# Nanobody substitutions against a cupin type-2 domain-containing protein

Target, a cupin type-2 domain-containing protein: MVKNLFSAIPAKLEQEAFNSLLEHNAVKIERIVSEGHTSPESGWYDQDLHEWVLIIQGEGHLEFEDGRIEKMKAGDHLNIPARVKHKVCWTDPNQKTIWLAVFYQD

Starting nanobody (both chains are numbered sequentially): EVQLQASGGGLVQPGGSLRLSCAASGIIVRFYDTSWYRQAPGKQREVVATITTDGSTNYQDSVEGRFTISRDMAKNTVYLQMNSLKPEDTAVYFCNAKGPRQGGPDYWGQGTQVTVSS

This is the structural model for those sequences.
Amino acid sequence: MVKNLFSAIPAKLEQEAFNSLLEHNAVKIERIVSEGHTSPESGWYDQDLHEWVLIIQGEGHLEFEDGRIEKMKAGDHLNIPARVKHKVCWTDPNQKTIWLAVFYQD
Amino acid sequence: EVQLQASGGGLVQPGGSLRLSCAASGIIVRFYDTSWYRQAPGKQREVVATITTDGSTNYQDSVEGRFTISRDMAKNTVYLQMNSLKPEDTAVYFCNAKGPRQGGPDYWGQGTQVTVSS
Repeated sequence: MVKNLFSAIPAKLEQEAFNSLLEHNAVKIERIVSEGHTSPESGWYDQDLHEWVLIIQGEGHLEFEDGRIEKMKAGDHLNIPARVKHKVCWTDPNQKTIWLAVFYQD
Repeated sequence: EVQLQASGGGLVQPGGSLRLSCAASGIIVRFYDTSWYRQAPGKQREVVATITTDGSTNYQDSVEGRFTISRDMAKNTVYLQMNSLKPEDTAVYFCNAKGPRQGGPDYWGQGTQVTVSS
């Protein structure tokens, strides 16, 4: 059945919304919707899965432990290797930002 | 539809052991923080043990050293090995799977009764 990434998005978001689109043993595909939300201030995402992330619409900024900021807008994508610490430091508060994340392992 | 089926409860004497199982369908446990909770009569539900997506474990102080959480990826199942059981461990035990990021999905299974009594 065909599904659409733009459907079933709540009009009001208290925090980022996460929806699993596909799960198999080695891969998970997830939609993330942000609107001004950022990662919790305490700590970094530090996961043992590789993460390939694409912005479908909107704008978001990723911060890495070394101080690097990657500013991403619609069409931009980035691969974050396992154990590379990162967090979302900004998302556009004036629109829904839709991320597509692919988590995978060797 | 996501289902978490908890099993393995029963009646056991103090000092005994039980192994609880939580078989998952509709999700793959590798991608979720999974926890065992318990609820004794008249008490609030409390977390007992958690295994995070990367395999790190955390335990309530009262069970650390006696209980072990683990998972079997091939069977898509999370376990709680309970050793040196005490009467105060008597409760309904529930499994939970939660997306690792704040705001992620939160799934609950049906409980399994554990009774520790002479």

All structures and binding outcomes here come from computation, not experiment.

## Design 1

Binder phenylalanine 31 changes to methionine and arginine 101 to glutamate. Phe31, in CDR1, rests against target Val27, Lys28 and Leu49. Arg101, in CDR3, touches target Phe18 and Tyr45, hydrogen-bonds to Gln47 and forms a salt bridge with Glu51.

By the model's reckoning, this variant is a far weaker binder than the starting nanobody, which remains the template. No reliable pose emerges. Glu101 would plausibly repel target Glu51, although the substitutions are not separated.

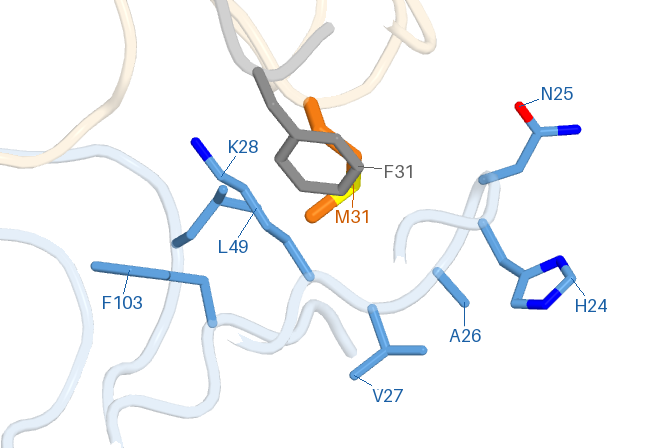
Phenylalanine 31 to methionine near target Val27, Lys28 and Leu49, with the old side chain gray, the new one orange and target residues blue. Dashes in these pictures mark polar contacts in a single prediction; the text follows the consensus of the predictions, so the two can differ.

## Design 2

Binder aspartate 106, a CDR3 residue without stable target contact, changes to asparagine.

With Asn106 in place, the target is predicted to be engaged about as well as by the template, which is kept. Asn106 also makes no stable contact, so this charge seems to matter little here.

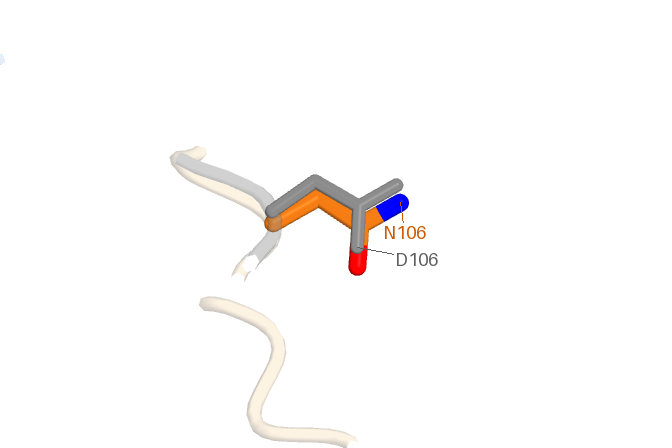
Aspartate 106 to asparagine, with no target residue near enough to draw.

## Design 3

Binder isoleucine 28 changes to valine and proline 100 to isoleucine. Ile28, in CDR1, touches target Glu23 and His24, and its backbone hydrogen-bonds to Glu23. Pro100, in CDR3, has no lasting contact.

When both are applied, contact with the target should strengthen, and this design becomes the template. Val28 preserves its predecessor's contacts, while Ile100 reaches target Gln47 and Phe103. Binder Tyr32 and Thr53 gain hydrogen bonds to target Lys28 and Asp48, respectively, although binder Arg101 loses target Tyr45 and Gln47. The new hydrophobic contact may explain the gain, but neither substitution is tested alone.

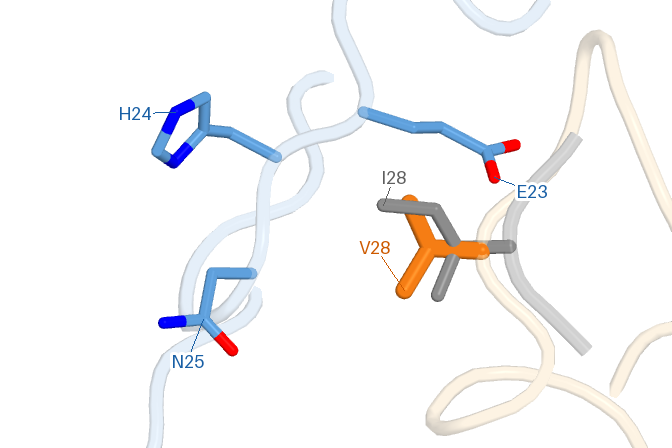
Isoleucine 28 to valine beside target Glu23, His24 and Asn25.

## Design 4

Binder aspartate 54, in CDR2, changes to glycine. Asp54 lies against target Asp48 and forms a salt bridge with Arg83.

Predicted binding with Gly54 worsens sharply, and the template stands. Glycine offers a backbone hydrogen bond to target Asp48 but cannot pair with Arg83. The salt bridge from binder Arg30 to target Asp48 also disappears, suggesting that Asp54 supports a wider charged network.

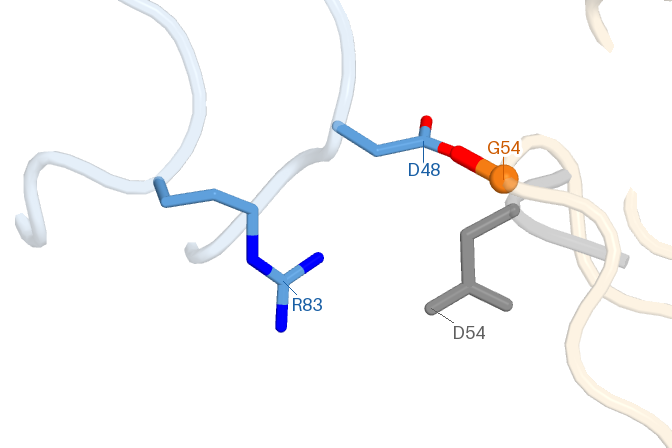
Aspartate 54 to glycine near target Asp48 and Arg83.

## Design 5

In CDR1, binder arginine 30 changes to glycine and phenylalanine 31 to proline. Arg30 pairs with target Asp48, touches Leu49 and hydrogen-bonds to Gln105. Phe31 now contacts target Ala26, Val27, Lys28, Leu49 and Phe103.

The model rates this variant a far weaker binder than the template, which is retained. Its placement is uncertain. Two large anchoring side chains are gone, and proline may also distort the loop.

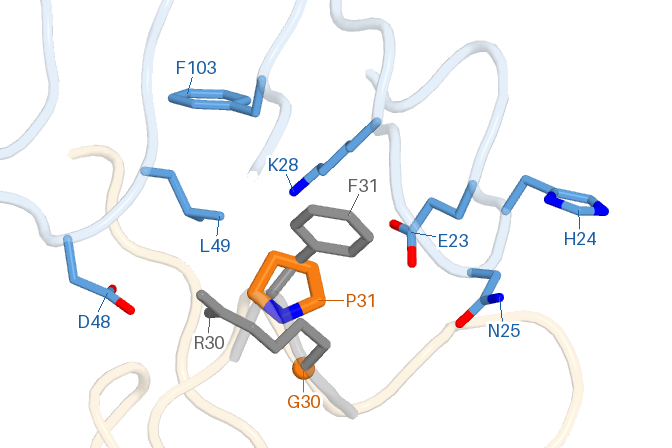
Arginine 30 to glycine and phenylalanine 31 to proline, overlaid on the template's pose near target Lys28, Asp48, Leu49 and Phe103.

## Design 6

Binder phenylalanine 31 changes to tryptophan and aspartate 54 to glutamate. Phe31 covers the target patch around Val27 and Leu49, and Asp54 pairs with target Arg83.

With these in place, the target is predicted to be engaged far worse than by the template, which stays. Trp31 adds contact with target Tyr104 and a hydrogen bond to the His24 backbone. Glu54 keeps the Arg83 bridge but brings its charge close to target Asp48, while binder Arg30 loses target Asp48 and Leu49. Repulsion and crowding may both outweigh the added contacts.

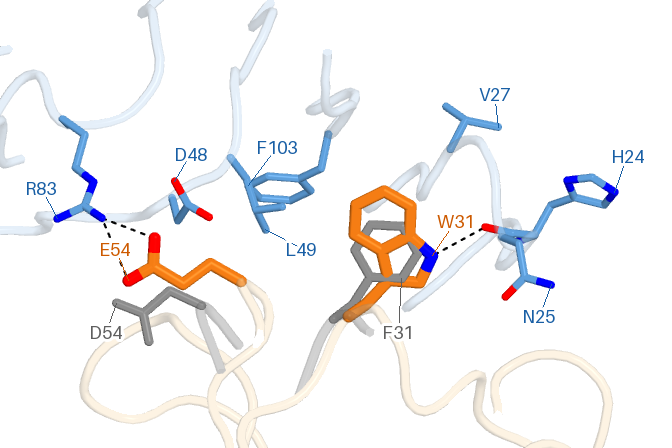
Phenylalanine 31 to tryptophan and aspartate 54 to glutamate near target His24, Asp48, Leu49 and Arg83.

## Design 7

Binder arginine 30 and phenylalanine 31 both change to leucine. Arg30 pairs with target Asp48, and both residues touch target Leu49.

When these substitutions are applied, contact with the target should weaken greatly, so neither is adopted. The model finds no dependable pose. Leucine supplies neither a charge nor a flat ring, and either loss could matter.

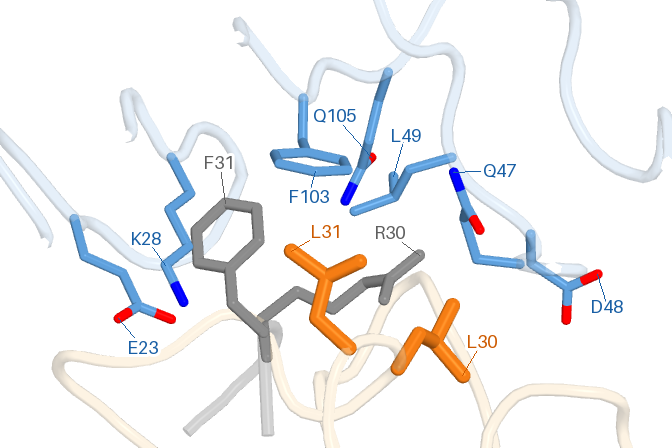
Arginine 30 and phenylalanine 31 to leucine near target Lys28, Asp48, Leu49 and Phe103.

## Design 8

In CDR1, binder isoleucine 27 changes to valine and arginine 30 to lysine. Ile27 leans on target Glu23, while Arg30 contacts target Asp48, Leu49 and Gln105.

Modelled binding with this pair worsens markedly, and the template is unchanged. Val27 only grazes target Glu23. Lys30 keeps the hydrogen bond to target Gln105 but turns to Asn25, abandoning Asp48 and Leu49. Positive charge alone may not replace arginine's reach and shape, though Val27 could share the cost.

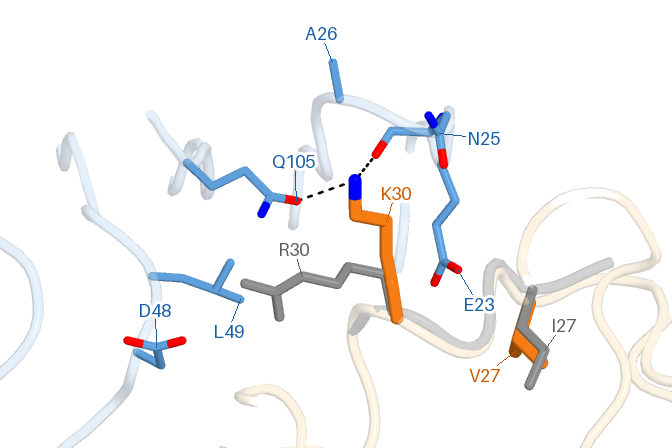
Isoleucine 27 to valine and arginine 30 to lysine near target Glu23, Asn25, Asp48 and Gln105.

## Design 9

Binder arginine 30, the partner of target Asp48, Leu49 and Gln105, changes to glycine on its own.

By the model's reckoning, the Gly30 variant is a much weaker binder than the template, which is kept. No trustworthy pose results. Losing this side chain is therefore enough to reproduce the outcome of design 5, even without Pro31.

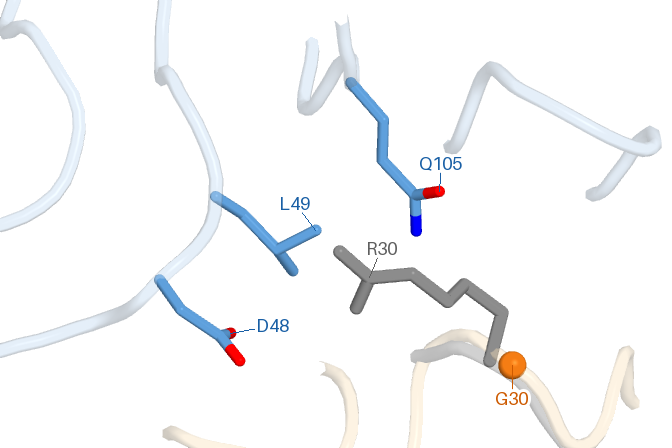
Arginine 30 to glycine near target Asp48, Leu49 and Gln105.

## Design 10

Binder aspartate 54 changes to arginine and arginine 101 to leucine. Asp54 pairs with target Arg83. In this template, Arg101 touches target Phe18 and Phe103 and forms salt bridges with Glu30 and Glu51.

With both in place, predicted engagement is far poorer than with the template, and both are dropped. The pose is unresolved. Arg54 would face a like charge, and Leu101 cannot pair with the glutamates, so either could be responsible.

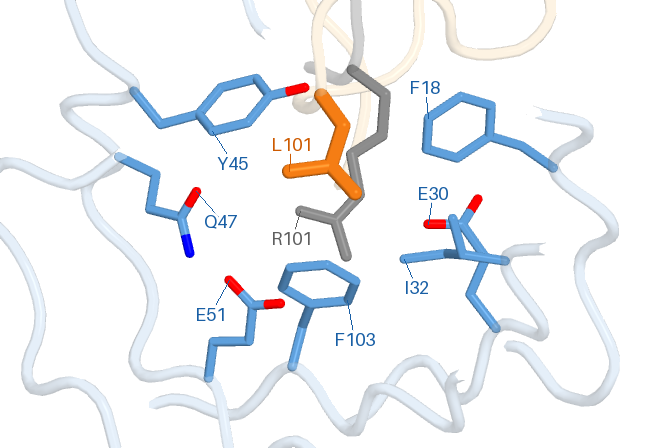
Arginine 101 to leucine near target Phe18, Glu30, Glu51 and Phe103.

## Design 11

Binder arginine 30, which spans target Asp48, Leu49 and Gln105, changes to methionine.

When Met30 is introduced, contact with the target should weaken severely, and the template stands. Again no pose is credible. A long, uncharged chain evidently falls short, which, together with the other replacements here, points to a need for arginine's guanidinium group.

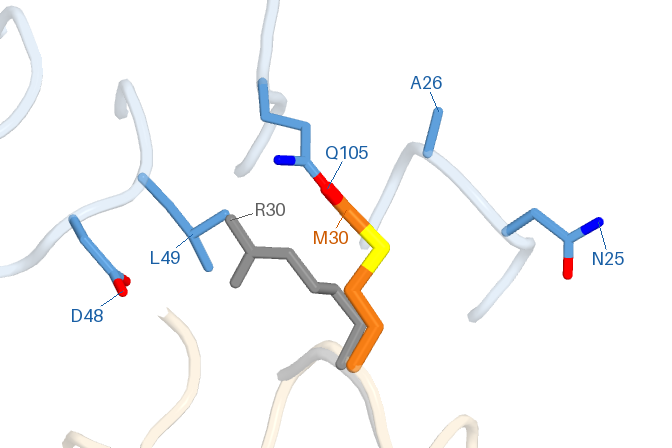
Arginine 30 to methionine near target Asp48, Leu49 and Gln105.

## Design 12

Binder aspartate 54 changes to proline and isoleucine 100 to valine. Asp54 contacts target Asp48 and Arg83, and Ile100 contacts target Gln47 and Phe103.

Computed binding with this pair worsens steeply, so the template remains. The variant cannot be placed reliably. Proline, like glycine, removes the charge facing target Arg83, which may suffice; the effect of Val100 is unknown.

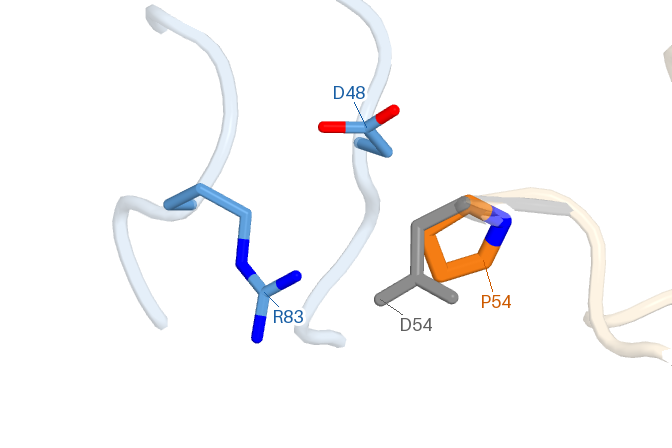
Aspartate 54 to proline near target Asp48 and Arg83.

## Design 13

Binder glutamine 102, in CDR3, changes to phenylalanine. Gln102 touches target Pro40 and Glu41, hydrogen-bonds to the Glu41 backbone, and bonds through its own backbone to Tyr45.

The model judges the Phe102 variant a stronger binder than the template, and it becomes the new template. The ring settles against target Pro40, Gly43, Trp44 and Tyr45, and the backbone bond to Tyr45 survives. Binder Arg101 regains target Tyr45, and binder Pro105 meets target Phe18. This proline- and aromatic-rich loop probably rewards a flat, nonpolar partner more than the hydrogen bond given up.

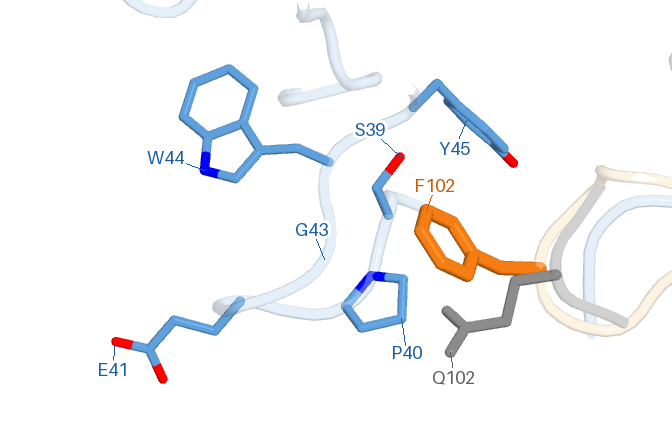
Glutamine 102 to phenylalanine beside target Pro40, Gly43, Trp44 and Tyr45.

## Design 14

Binder phenylalanine 31 changes to tryptophan and isoleucine 100 to leucine. Phe31 contacts target Val27, Lys28, Leu49 and Phe103, while Ile100 contacts target Gln47 and Phe103.

With these in place, the target is expected to be engaged worse than by the template, which is retained. Trp31 broadens its contacts as before, but Leu100 misses target Phe103, and binder Arg30 leaves target Asp48 and Leu49 for Asn25. Both Trp31 designs lose these Arg30 contacts, suggesting that the larger ring displaces its neighbor.

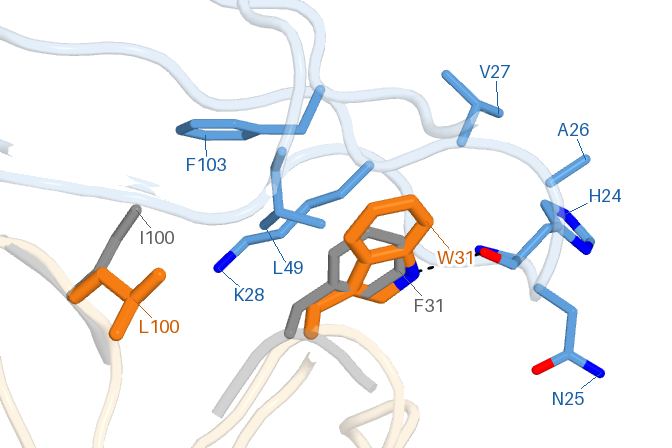
Phenylalanine 31 to tryptophan and isoleucine 100 to leucine near target Asn25, Val27, Leu49 and Phe103.

## Design 15

Binder serine 56 changes to arginine and phenylalanine 102 to glutamine. Ser56, in CDR2, has no stable contact, whereas Phe102 lies along target Pro40, Gly43, Trp44 and Tyr45.

When both are applied, contact with the target should weaken, and the template stays. Arg56 finds no steady partner, and Gln102 returns to target Pro40 and Glu41. Losing the aromatic contacts gained in design 13 is the likely cause.

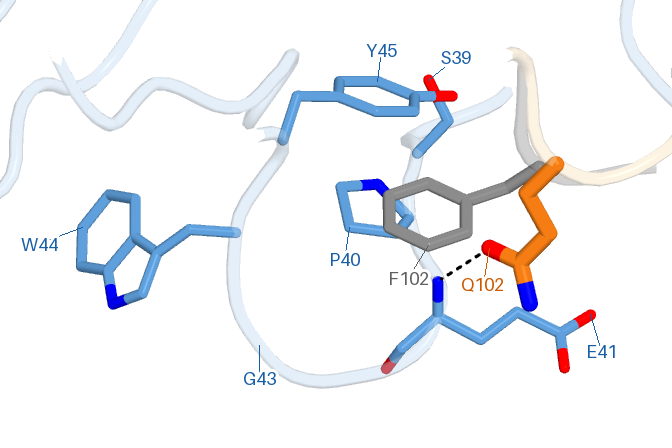
Phenylalanine 102 to glutamine near target Pro40, Glu41, Trp44 and Tyr45.

## Design 16

Binder tyrosine 32 changes to arginine and aspartate 54 to glutamate. Tyr32, in CDR1, hydrogen-bonds to target Glu23 and Lys28, and Asp54 pairs with target Arg83.

Predicted binding with this pair worsens greatly, and neither is kept. No convincing pose is found. Arg32 could repel target Lys28, and Glu54 may again crowd target Asp48, but their effects are not separated.

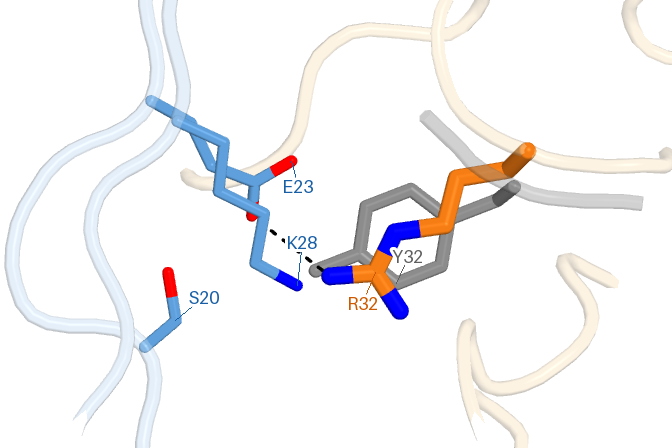
Tyrosine 32 to arginine near target Ser20, Glu23 and Lys28.

## Design 17

In CDR3, binder glycine 99 changes to serine and aspartate 106 to asparagine. Neither original residue holds a stable target contact.

By the model's reckoning, this variant is a stronger binder than the template, and both substitutions are adopted. Neither new residue makes a lasting contact, and binder Pro105 loses target Phe18, so contacts do not explain the gain. Asn106 alone was roughly neutral in an earlier template; serine may steady the loop, but it is not tested alone.

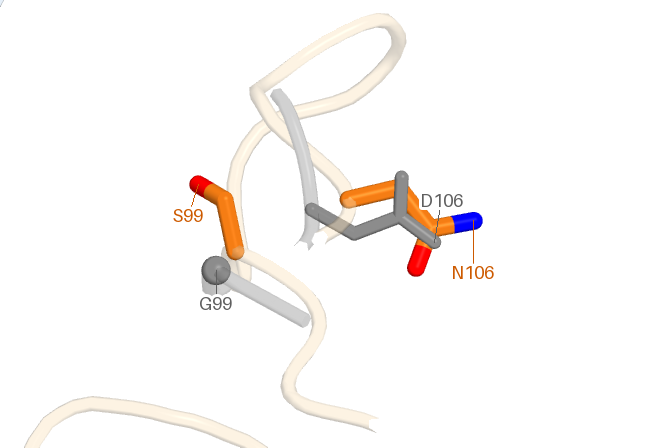
Glycine 99 to serine and aspartate 106 to asparagine, with no target residue near enough to draw.

## What the target favors

Design 17 is the best overall, with a confidently modelled interface and far better predicted binding than the starting nanobody. It carries Val28, Ser99, Ile100, Phe102 and Asn106.

Final sequence: EVQLQASGGGLVQPGGSLRLSCAASGIVVRFYDTSWYRQAPGKQREVVATITTDGSTNYQDSVEGRFTISRDMAKNTVYLQMNSLKPEDTAVYFCNAKSIRFGGPNYWGQGTQVTVSS

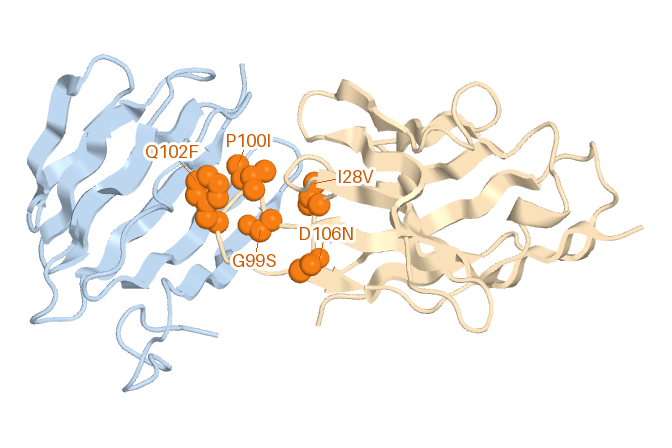
The final complex, with the target pale blue, the binder pale orange and side chains that differ from the start as orange spheres.

The predictions favor precise charge pairing. Binder Arg30 serves target Asp48, Leu49 and Gln105, and binder Asp54 serves target Arg83; every design replacing either fares far worse, even with a like-charged substitute. Binder Arg101 pairs with target Glu30 and Glu51, although its replacement is tested only in combination.

They also favor well-fitted nonpolar side chains: most clearly binder Phe102 against the target loop from Pro40 to Tyr45 and, on less direct evidence, binder Phe31 by target Val27 and Leu49 and binder Ile100 by target Phe103. Binder Ile27, Val28 and Tyr32 hold the edge around target Glu23.

The predictions argue against removing or reversing the paired charges, extending an acid at binder position 54 toward target Asp48, and adding bulk at binder position 31 that may push Arg30 off its partners.